# Changing an antibody Fv against NADPH-dependent 7-cyano-7-deazaguanine reductase

Target sequence: MDLKSNIVDPYIGQTAEGKKIEFESTDSIEKGELKVFKFNSINQYIKIHTKEFIAVCPFSGLPDVAKIKIEYYPEGKVALELKSLKYYLISFKNVGIYQEEVTKRIHNDLKEILKTKKIRITSKYNVRGGLYTTCIEGKL

Starting heavy and light variable domains: VH: EVQLVESGGGLVQPGGSLRLSCEASEITIDDYFMNWVRQAPGKGLEWVSIILSASLINYADSVKGRFTISRDNSKNTMYLQMNSLRAEDTAVYYCARETSNFSFEFWGQGTLVTVSS VL: QSVLTQPPSVSAAPGQKVTISCSGSSSNIGSYGVSWYQQLPGTAPKLLIYDNNKRPSGIPDRFSGSKSGTSATLGITGLQTGDEADYYCGTDESGKNIFVFGGGTKLTVL

This is the structural model for those sequences.
């Protein structure tokens, strides 16, 4: 990867101190695990959160641990089946992906299957290099 | 005016296979729950299967493992692949599109499937 | 056997009123809106009532619906010979992505 081009592909293995970092591509994310059920209320505010999210930092090859919050209104007359959501989130465990892209990917995948524009994803990552990062995608 | 048209019915032997199609015109199937409902001769309505997307598919217990529902939104068409057919699968098969209130607003005219030696 | 129970038949004279019952449970009628379908001889079913008591465009107001607890009722007033048909109730099962119909009621107009 030529960093001078201002284009970084986070899914190509990168070196850390001269060693190749091994992680899976985003193709390993199991969007097909996501299931929904018919739900007859468009006005219910639904909030789901977990402290257990893990993915791999493509730069360092180390685990990135985050809290994920999912908020939506079920405008599409479906709601998330929570067991399938858990397996979907676990599928990120060995994937090399930056925290900003995690938040965008979860938002895109859930927006599609929930068929709603009123969905927001918040990720809060543990401190790295003295910095805490919060990423937010979507609105309610 | 008929806005959903089923096709692919016919006579088939037990253990055989058949694929039904439901083509919509003047209405879209995009983002709607689509269903198959069947009616054996002289009997009542029996719900068979539903699809919204890969994230929402289900079947009546009587057909699970033998029937597969699918859709192609670019062709405005829904399908029902029926395998391992039995005499009790003999029925008129209707496709139906749900309203946002979970009721069957649009129905096709049905296609007859006869499973007989 | 039908999950939703309807009487097998009802009858009344032209101009009269009839009701058709549909009994279910808390997991279906108790949780979801009930719809009613008319099936004239040799034709596909037609939506008459949705969401318990609402009529689609083109359905006259002599057709009415109601729900109480785990039971639903279709009412037809001013009976006409053209109302002679089979009538089905239907609704979802909670959390299962399964739809269920009643066994059907044959209406005879004498």
């Amino acid at each position: 990867m030529d960093l001078k081009s201002n284009i970084v592909d986070p899914y190509i293995g990168q070196t850390a101190e001269g060693k190749k970092i091994e992680f899976e591509s985003t193709d390993s994310i199991e969007k097909g695990e996501l299931k929904v059920f018919k739900f007859n209320s468009i006005n219910q505010y639904i909030k789901i959160h977990t402290k257990e999210f893990i993915a791999v930092c493509p730069f360092s090859g180390l685990p990135d641990v985050a809290k994920i919050k999912i908020e939506y209104y079920p405008e599409g007359k479906v709601a998330l089946e929570l067991k399938s959501l858990k397996y979907y989130l676990i599928s990120f465990k060995n994937v090399g992906i930056y925290q900003e892209e995690v938040t965008k990917r979860i938002h895109n995948d859930l927006k599609e299957i929930l068929k709603t524009k009123k969905i927001r994803i918040t990720s809060k990552y543990n401190v790295r290099g003295g910095l805490y990062t919060t990423c937010i995608e979507g609105k309610l | 005016e008929v806005q959903l048209v089923e096709s692919g019915g016919g006579l088939v032997q037990p253990g055989g296979s058949l694929r039904l199609s439901c083509e919509a015109s003047e209405i879209t199937i995009d983002d709607y729950f689509m269903n198959w409902v069947r009616q054996a001769p002289g009997k009542g309505l029996e719900w068979v299967s539903i699809i919204l997307s890969a994230s929402l598919i289900n079947y009546a217990d009587s057909v699970k493992g033998r029937f597969t529902i699918s859709r192609d939104n670019s062709k405005n068409t829904m399908y029902l692949q029926m395998n391992s057919l039995r005499a009790e699968d003999t029925a008129v098969y209707y496709c139906a599109r749900e309203t946002s209130n979970f009721s069957f607003e649009f129905w096709g005219q049905g296609t007859l499937v006869t499973v007989s030696s | 056997q039908s999950v939703l129970t309807q009487p097998p038949s009802v009858s009344a004279a032209p101009g009269q009123k009839v009701t058709i019952s549909c009994s279910g449970s808390s997991s279906n009628i108790g949780s979801y809106g009930v719809s009613w379908y008319q099936q004239l001889p040799g034709t596909a079913p037609k939506l008459l009532i949705y969401d318990n008591n609402k009529r689609p465009s083109g359905i006259p107001d002599r057709f009415s619906g109601s729900k109480s607890g785990t039971s639903a009722t279709l009412g037809i007033t001013g009976l006409q010979t053209g109302d002679e048909a089979d009538y089905y109730c239907g609704t979802d099962e909670s959390g299962k992505n399964i739809f269920v119909f009643g066994g059907g009621t044959k209406l005879t107009v004498l």

The target is NADPH-dependent 7-cyano-7-deazaguanine reductase from the Bacteroidota/Chlorobiota group. Its lysine-rich site comprises strand residues K35 to K38 and V78, loop residues L34, F39, N40, K77 and K115, and helical residues K31, G32, E112 and I113.

Binder residues are marked heavy or light, and unmarked residues belong to the target. Numbering runs sequentially along each chain and follows no antibody scheme. All structures and binding outcomes here are predictions, without experimental support. Each step starts from the parent sequence, the best design so far.

## Step 1. Heavy 54 and 103

The heavy chain changes A to P at position 54 and S to A at position 103. The backbone of heavy A54 hydrogen-bonds to K35, while heavy S103 has no lasting contact.

Our model suggests that the pair greatly hinders recognition of the target. No reliable binding geometry emerges, perhaps because proline restricts the CDR-H2 backbone and removes its amide hydrogen.

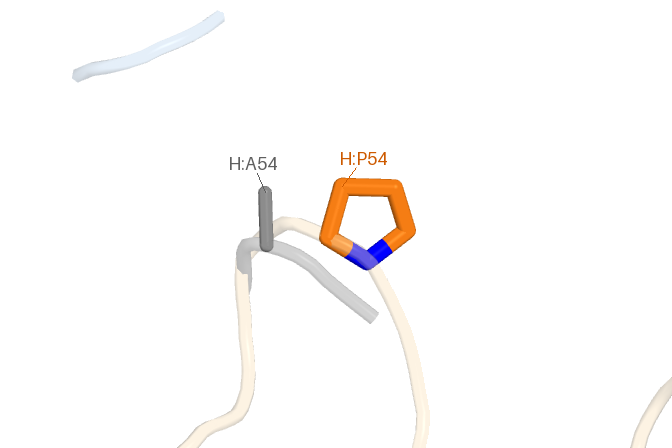
Heavy A to P at position 54 is overlaid on the parent pose, old side chain gray and new orange, with no target residue (blue in other close-ups) near enough to draw. Only one of the repeated predictions is pictured each time, with dashes for its possible hydrogen bonds; a bond that most other predictions lack is treated as absent in the text.

## Step 2. Heavy 31 and 52

The heavy chain changes D to W at position 31 and L to D at position 52. Both original residues meet K115, aspartate through a salt bridge and leucine through packing.

If these changes are applied, predicted binding goes down sharply. The variant cannot be placed with confidence. Moving the acid probably fails to replace a pairing that suits both lysine's charged tip and its hydrocarbon stem.

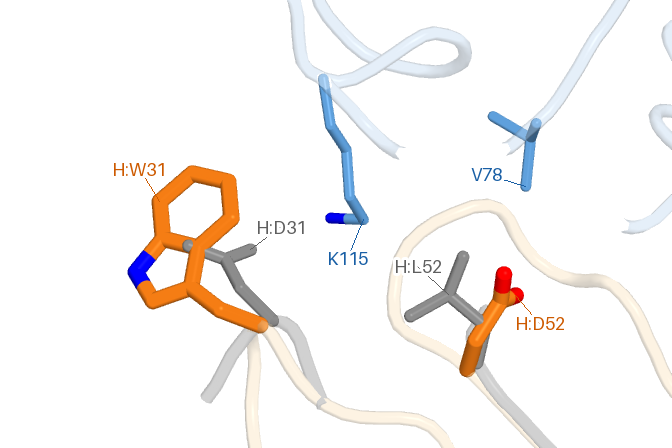
Heavy D to W at position 31 and L to D at position 52 are overlaid on the parent pose beside V78 and K115.

## Step 3. Heavy 102 and light 92

The changes are F to L at heavy position 102 and D to L at light position 92. The phenylalanine lies against K38, F39, N40 and K77, and the aspartate forms a salt bridge with K38.

This variant is predicted to bind far worse. Its contacts are uncertain, but losing a broad ring and a charge partner could each be costly.

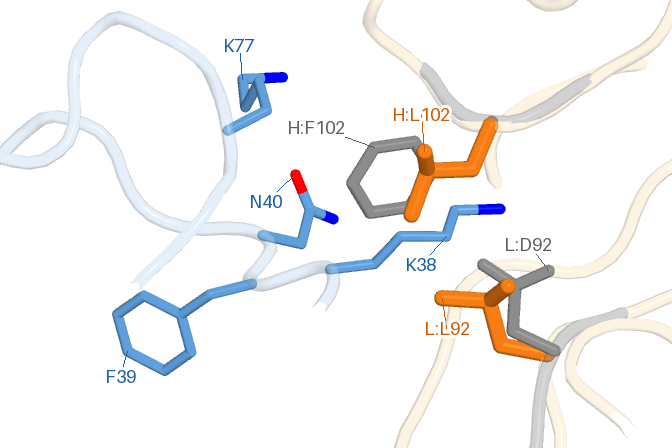
Heavy F to L at position 102 and light D to L at position 92 are overlaid on the parent pose near K38, F39, N40 and K77.

## Step 4. Heavy 52 and 100

The heavy chain changes L to F at position 52 and S to D at position 100. The leucine touches K115, and the serine backbone hydrogen-bonds to K77.

When introduced, these changes impair predicted binding. No dependable pose results. The ring may crowd K115, and an acid near K77 does not appear to compensate.

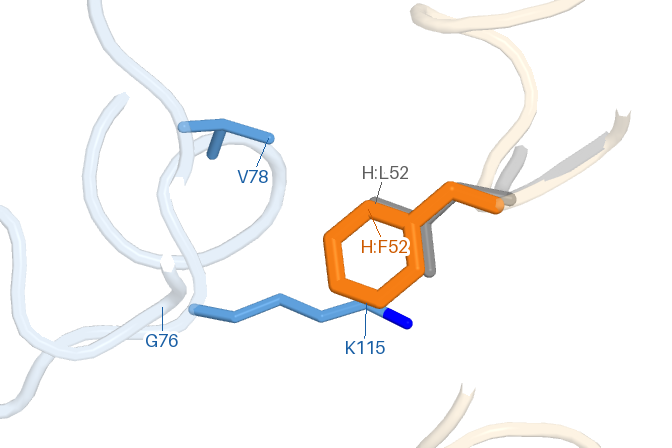
Heavy L to F at position 52 appears with G76, V78 and K115.

## Step 5. Heavy 56 and 102

The heavy chain changes L to M at position 56 and F to L at position 102. Heavy L56 rests on V36 and F37, while heavy F102 covers K38 to N40 and K77.

If both changes are made, binding is expected to be much poorer. The interface is unresolved. Leucine at heavy 102 recurs from step 3, hinting that the flat ring matters, though neither step isolates it.

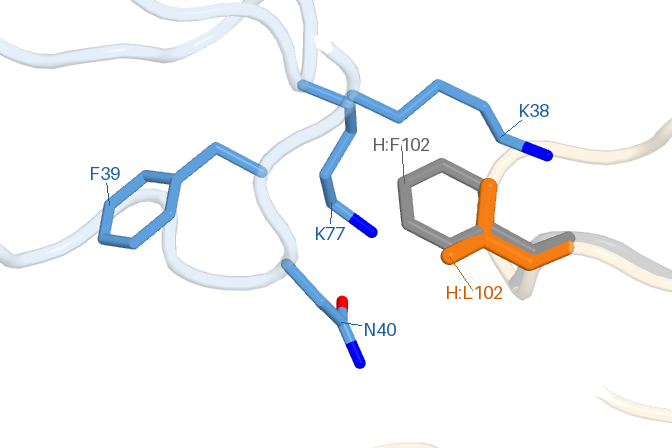
Heavy F to L at position 102 is overlaid on the parent pose near K38, F39, N40 and K77.

## Step 6. Heavy 33 and 56

The heavy chain changes F to M at position 33 and L to N at position 56. The ring contacts K38 and V78, and the leucine contacts V36 and F37.

Our model suggests that recognition suffers severely. It finds no convincing complex. Polar asparagine probably suits the hydrophobic strand residues poorly, and flexible methionine may not replace a rigid ring.

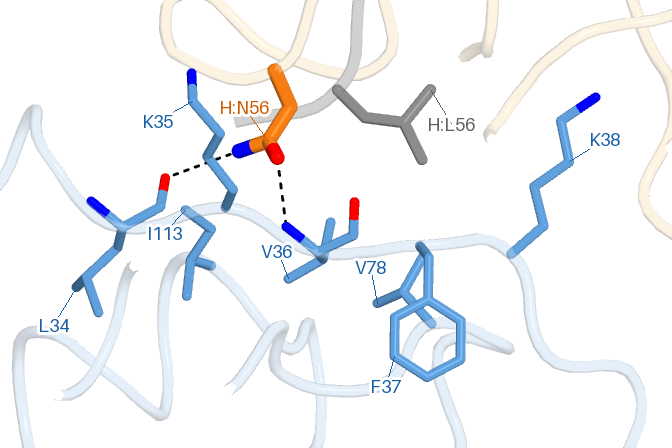
Heavy L to N at position 56 appears with L34 to K38, V78 and I113.

## Step 7. Heavy 33 and 54

The heavy chain changes F to L at position 33, against K38 and V78, and A to R at position 54, whose backbone bonds to K35.

With these changes, computed binding falls steeply. The binder has no settled placement. Leucine offers less packing surface, and arginine may be repelled by the site's lysines.

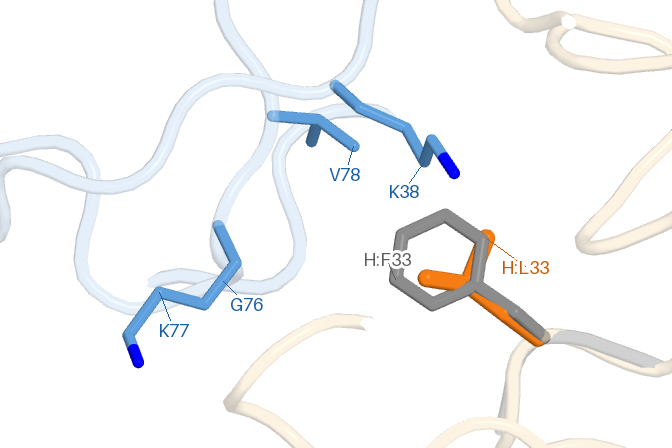
Heavy F to L at position 33 appears with K38, G76, K77 and V78.

## Step 8. Heavy 52 and 56

The heavy chain changes L to F at position 52, against K115, and L to I at position 56, against V36 and F37.

The modelled variant binds far worse. New contacts cannot be assigned. Both replacements remain hydrophobic, so shape is the likelier problem: phenylalanine is bulkier, and isoleucine branches nearer the backbone.

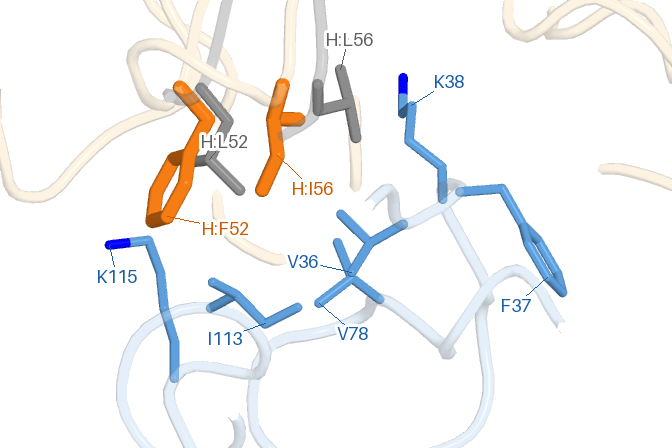
Heavy L to F at position 52 and L to I at position 56 are overlaid on the parent pose near V36, F37 and K115.

## Step 9. Heavy 50 and 101

The heavy chain changes I to L at position 50 and N to A at position 101. The isoleucine presses against K38, while the asparagine only grazes K77.

Together, these changes strongly impair predicted binding. The pose becomes uncertain. Altered packing around K38 is a plausible cause, although an effect on CDR-H3 cannot be excluded.

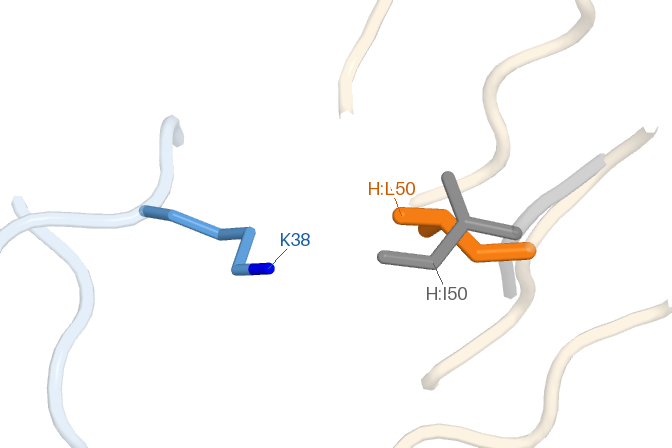
Heavy I to L at position 50 is overlaid on the parent pose beside K38.

## Step 10. Heavy 31 and 56

The heavy chain changes D to N at position 31, the charge partner of K115, and L to I at position 56, over V36 and F37.

If these changes are made, binding is expected to be far poorer. No trustworthy interface emerges. Asparagine keeps aspartate's size but cannot form a salt bridge, and isoleucine may fit badly, as suspected in step 8.

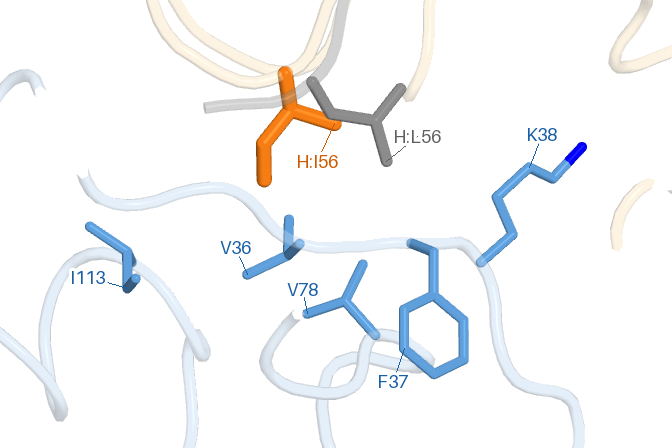
Heavy L to I at position 56 is overlaid on the parent pose near V36, F37 and K38.

## Step 11. Heavy 98 and light 92

The changes are E to Q at heavy position 98 and D to Y at light position 92. Each acid forms a salt bridge with K38.

Our model suggests that the pair severely hinders recognition. The complex is poorly defined, probably because K38 would sit among hydrophobic side chains without a countercharge.

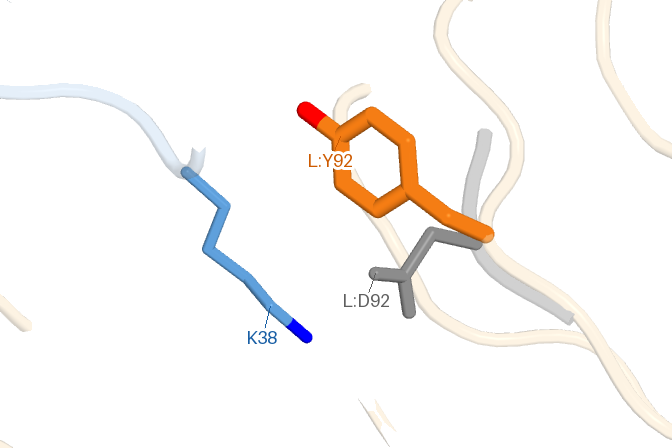
Light D to Y at position 92 is overlaid on the parent pose beside K38.

## Step 12. Heavy 33 and 56

The heavy chain changes F to R at position 33, against K38 and V78, and L to V at position 56, against V36 and F37.

If both are applied, predicted binding drops sharply. No clear arrangement is found. Arginine may repel K38, and the shorter valine may not reach the strand. The starting design is still the parent sequence.

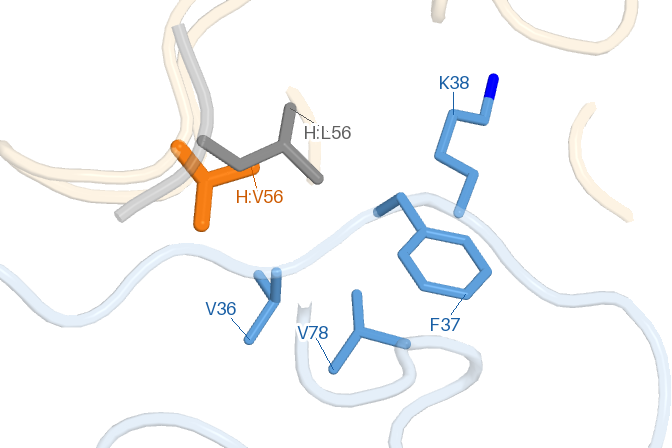
Heavy L to V at position 56 is overlaid on the parent pose near V36, F37, K38 and V78.

## Step 13. Heavy 55 and 103

The heavy chain changes S to Y at position 55 and S to A at position 103. Heavy S55 hydrogen-bonds to the L34 backbone, pairs backbone to backbone with V36 and touches I113. Heavy S103 has no persistent contact.

This variant is predicted to bind better and becomes the parent sequence. Heavy Y55 keeps the V36 bond and spreads across K31, G32, L34 and I113. That broader packing seems to outweigh the lost hydrogen bonds to L34 and from heavy A54 to K35.

Heavy A103 stays out of steady contact, though it could contribute indirectly. Its acceptance here points to proline as the problem in step 1.

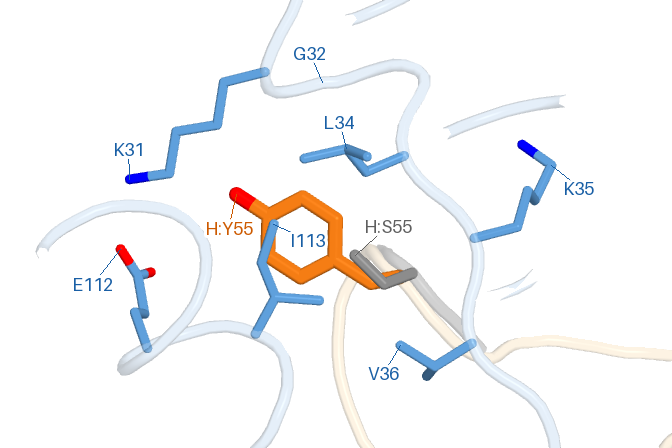
Heavy S to Y at position 55 appears with K31, G32, L34, V36 and I113.

## Step 14. Heavy 31 and 56

The heavy chain changes D to N at position 31, which pairs with K115, and L to F at position 56, which covers V36 and F37.

In the new parent sequence, these changes greatly impair modelled binding. The contacts cannot be resolved. The missing charge, shared with step 10, may be responsible, as may a ring too large for its place.

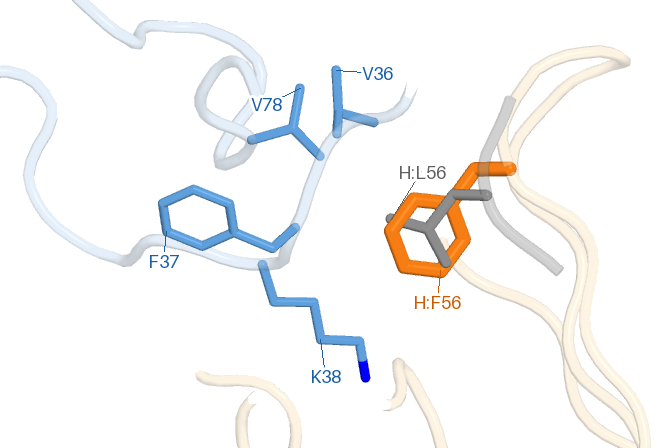
Heavy L to F at position 56 appears with V36, F37, K38 and V78.

## Step 15. Heavy 31 and 52

The heavy chain changes D to N at position 31 and L to P at position 52. Both original residues engage K115.

With this pair, binding is expected to be much poorer. No credible pose remains. K115 presumably loses both charge pairing and packing, and proline may also distort CDR-H2.

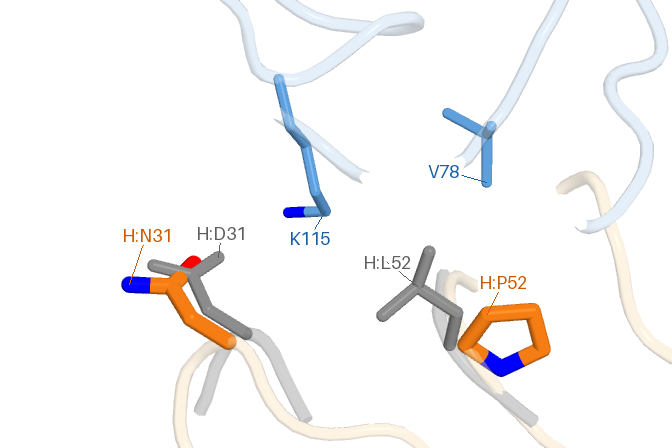
Heavy D to N at position 31 and L to P at position 52 are overlaid on the parent pose beside V78 and K115.

## Step 16. Heavy 101 and light 32

The changes are N to S at heavy position 101 and Y to Q at light position 32. The asparagine brushes K77, and the tyrosine hydrogen-bonds to the K38 backbone.

Our model suggests that the pair enhances recognition, and both changes enter the parent sequence. Neither new residue touches the target consistently, and light D92 loses its packing against K38 while keeping the salt bridge. The contacts do not explain the gain, and neither change can be credited alone.

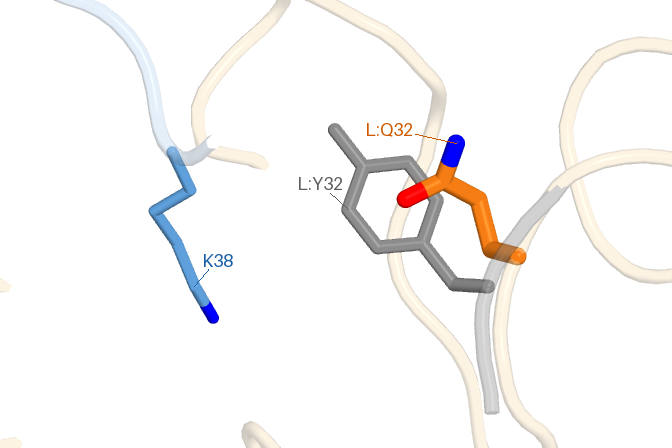
Light Y to Q at position 32 appears with K38.

## Step 17. Heavy 50 and 55

The heavy chain changes I to L at position 50 and Y to L at position 55. The isoleucine contacts K38, while the tyrosine lies against K31, L34 and I113 and shares a backbone bond with V36.

If these changes are applied, predicted binding goes down steeply, so the parent sequence stands. The variant's placement is unreliable. Because serine is tolerated at heavy 55, ring loss alone seems an insufficient explanation, and suspicion falls on the leucine at heavy 50, shared with step 9.

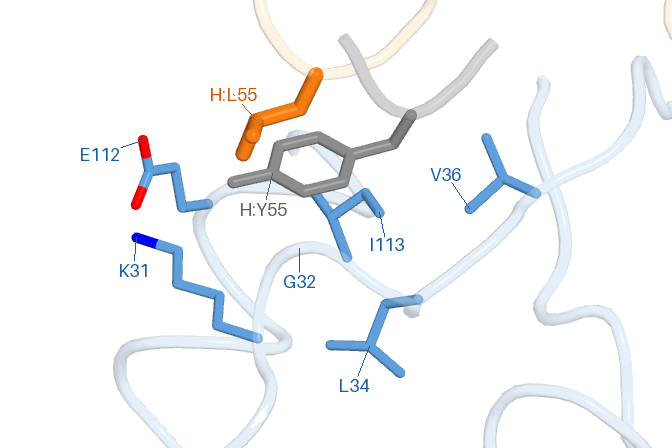
Heavy Y to L at position 55 appears with K31, G32, L34, V36, E112 and I113.

## The resulting design and what the target favors

The best design overall: VH: EVQLVESGGGLVQPGGSLRLSCEASEITIDDYFMNWVRQAPGKGLEWVSIILSAYLINYADSVKGRFTISRDNSKNTMYLQMNSLRAEDTAVYYCARETSSFAFEFWGQGTLVTVSS VL: QSVLTQPPSVSAAPGQKVTISCSGSSSNIGSQGVSWYQQLPGTAPKLLIYDNNKRPSGIPDRFSGSKSGTSATLGITGLQTGDEADYYCGTDESGKNIFVFGGGTKLTVL

It carries heavy Y55, S101 and A103 and light Q32. It is predicted to bind far better than the starting design, with moderate confidence in the modelled interface.

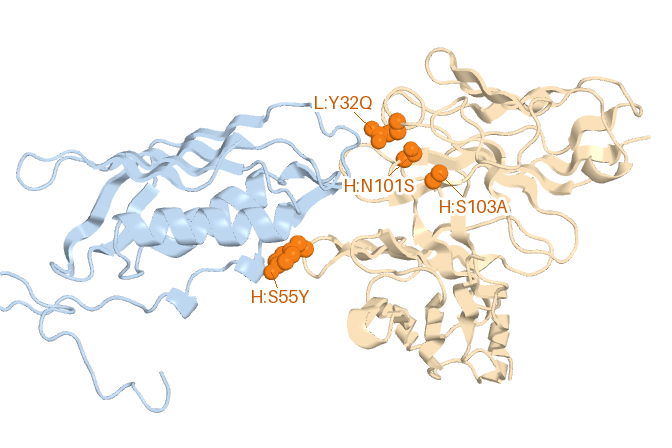
The final complex shows the target in pale blue and the binder in pale orange, with side chains that differ from the start as orange spheres.

The predictions favor a binder that meets lysines with both negative charge and hydrophobic packing. At K38, heavy E98 and light D92 supply the charge, while heavy F33, I50 and F102 supply the packing. At K115, heavy D31 and L52 divide the same tasks.

They also favor leucine at heavy 56 over V36 and F37, and tyrosine at heavy 55 against K31, L34 and I113. Hydrogen bonds involving backbone atoms complete the interface, linking heavy Y55 to V36, heavy S100 to K77, and light N97 to V36 and K38.

The predictions disfavor neutralizing the acids, adding arginine near the lysines, putting proline in CDR-H2 and replacing the phenylalanine rings. Even conservative swaps at heavy 50 and 56 accompany large predicted losses, whereas the peripheral heavy 101, heavy 103 and light 32 leave room for change. Since every step alters a pair of residues, each preference at a single position remains an inference.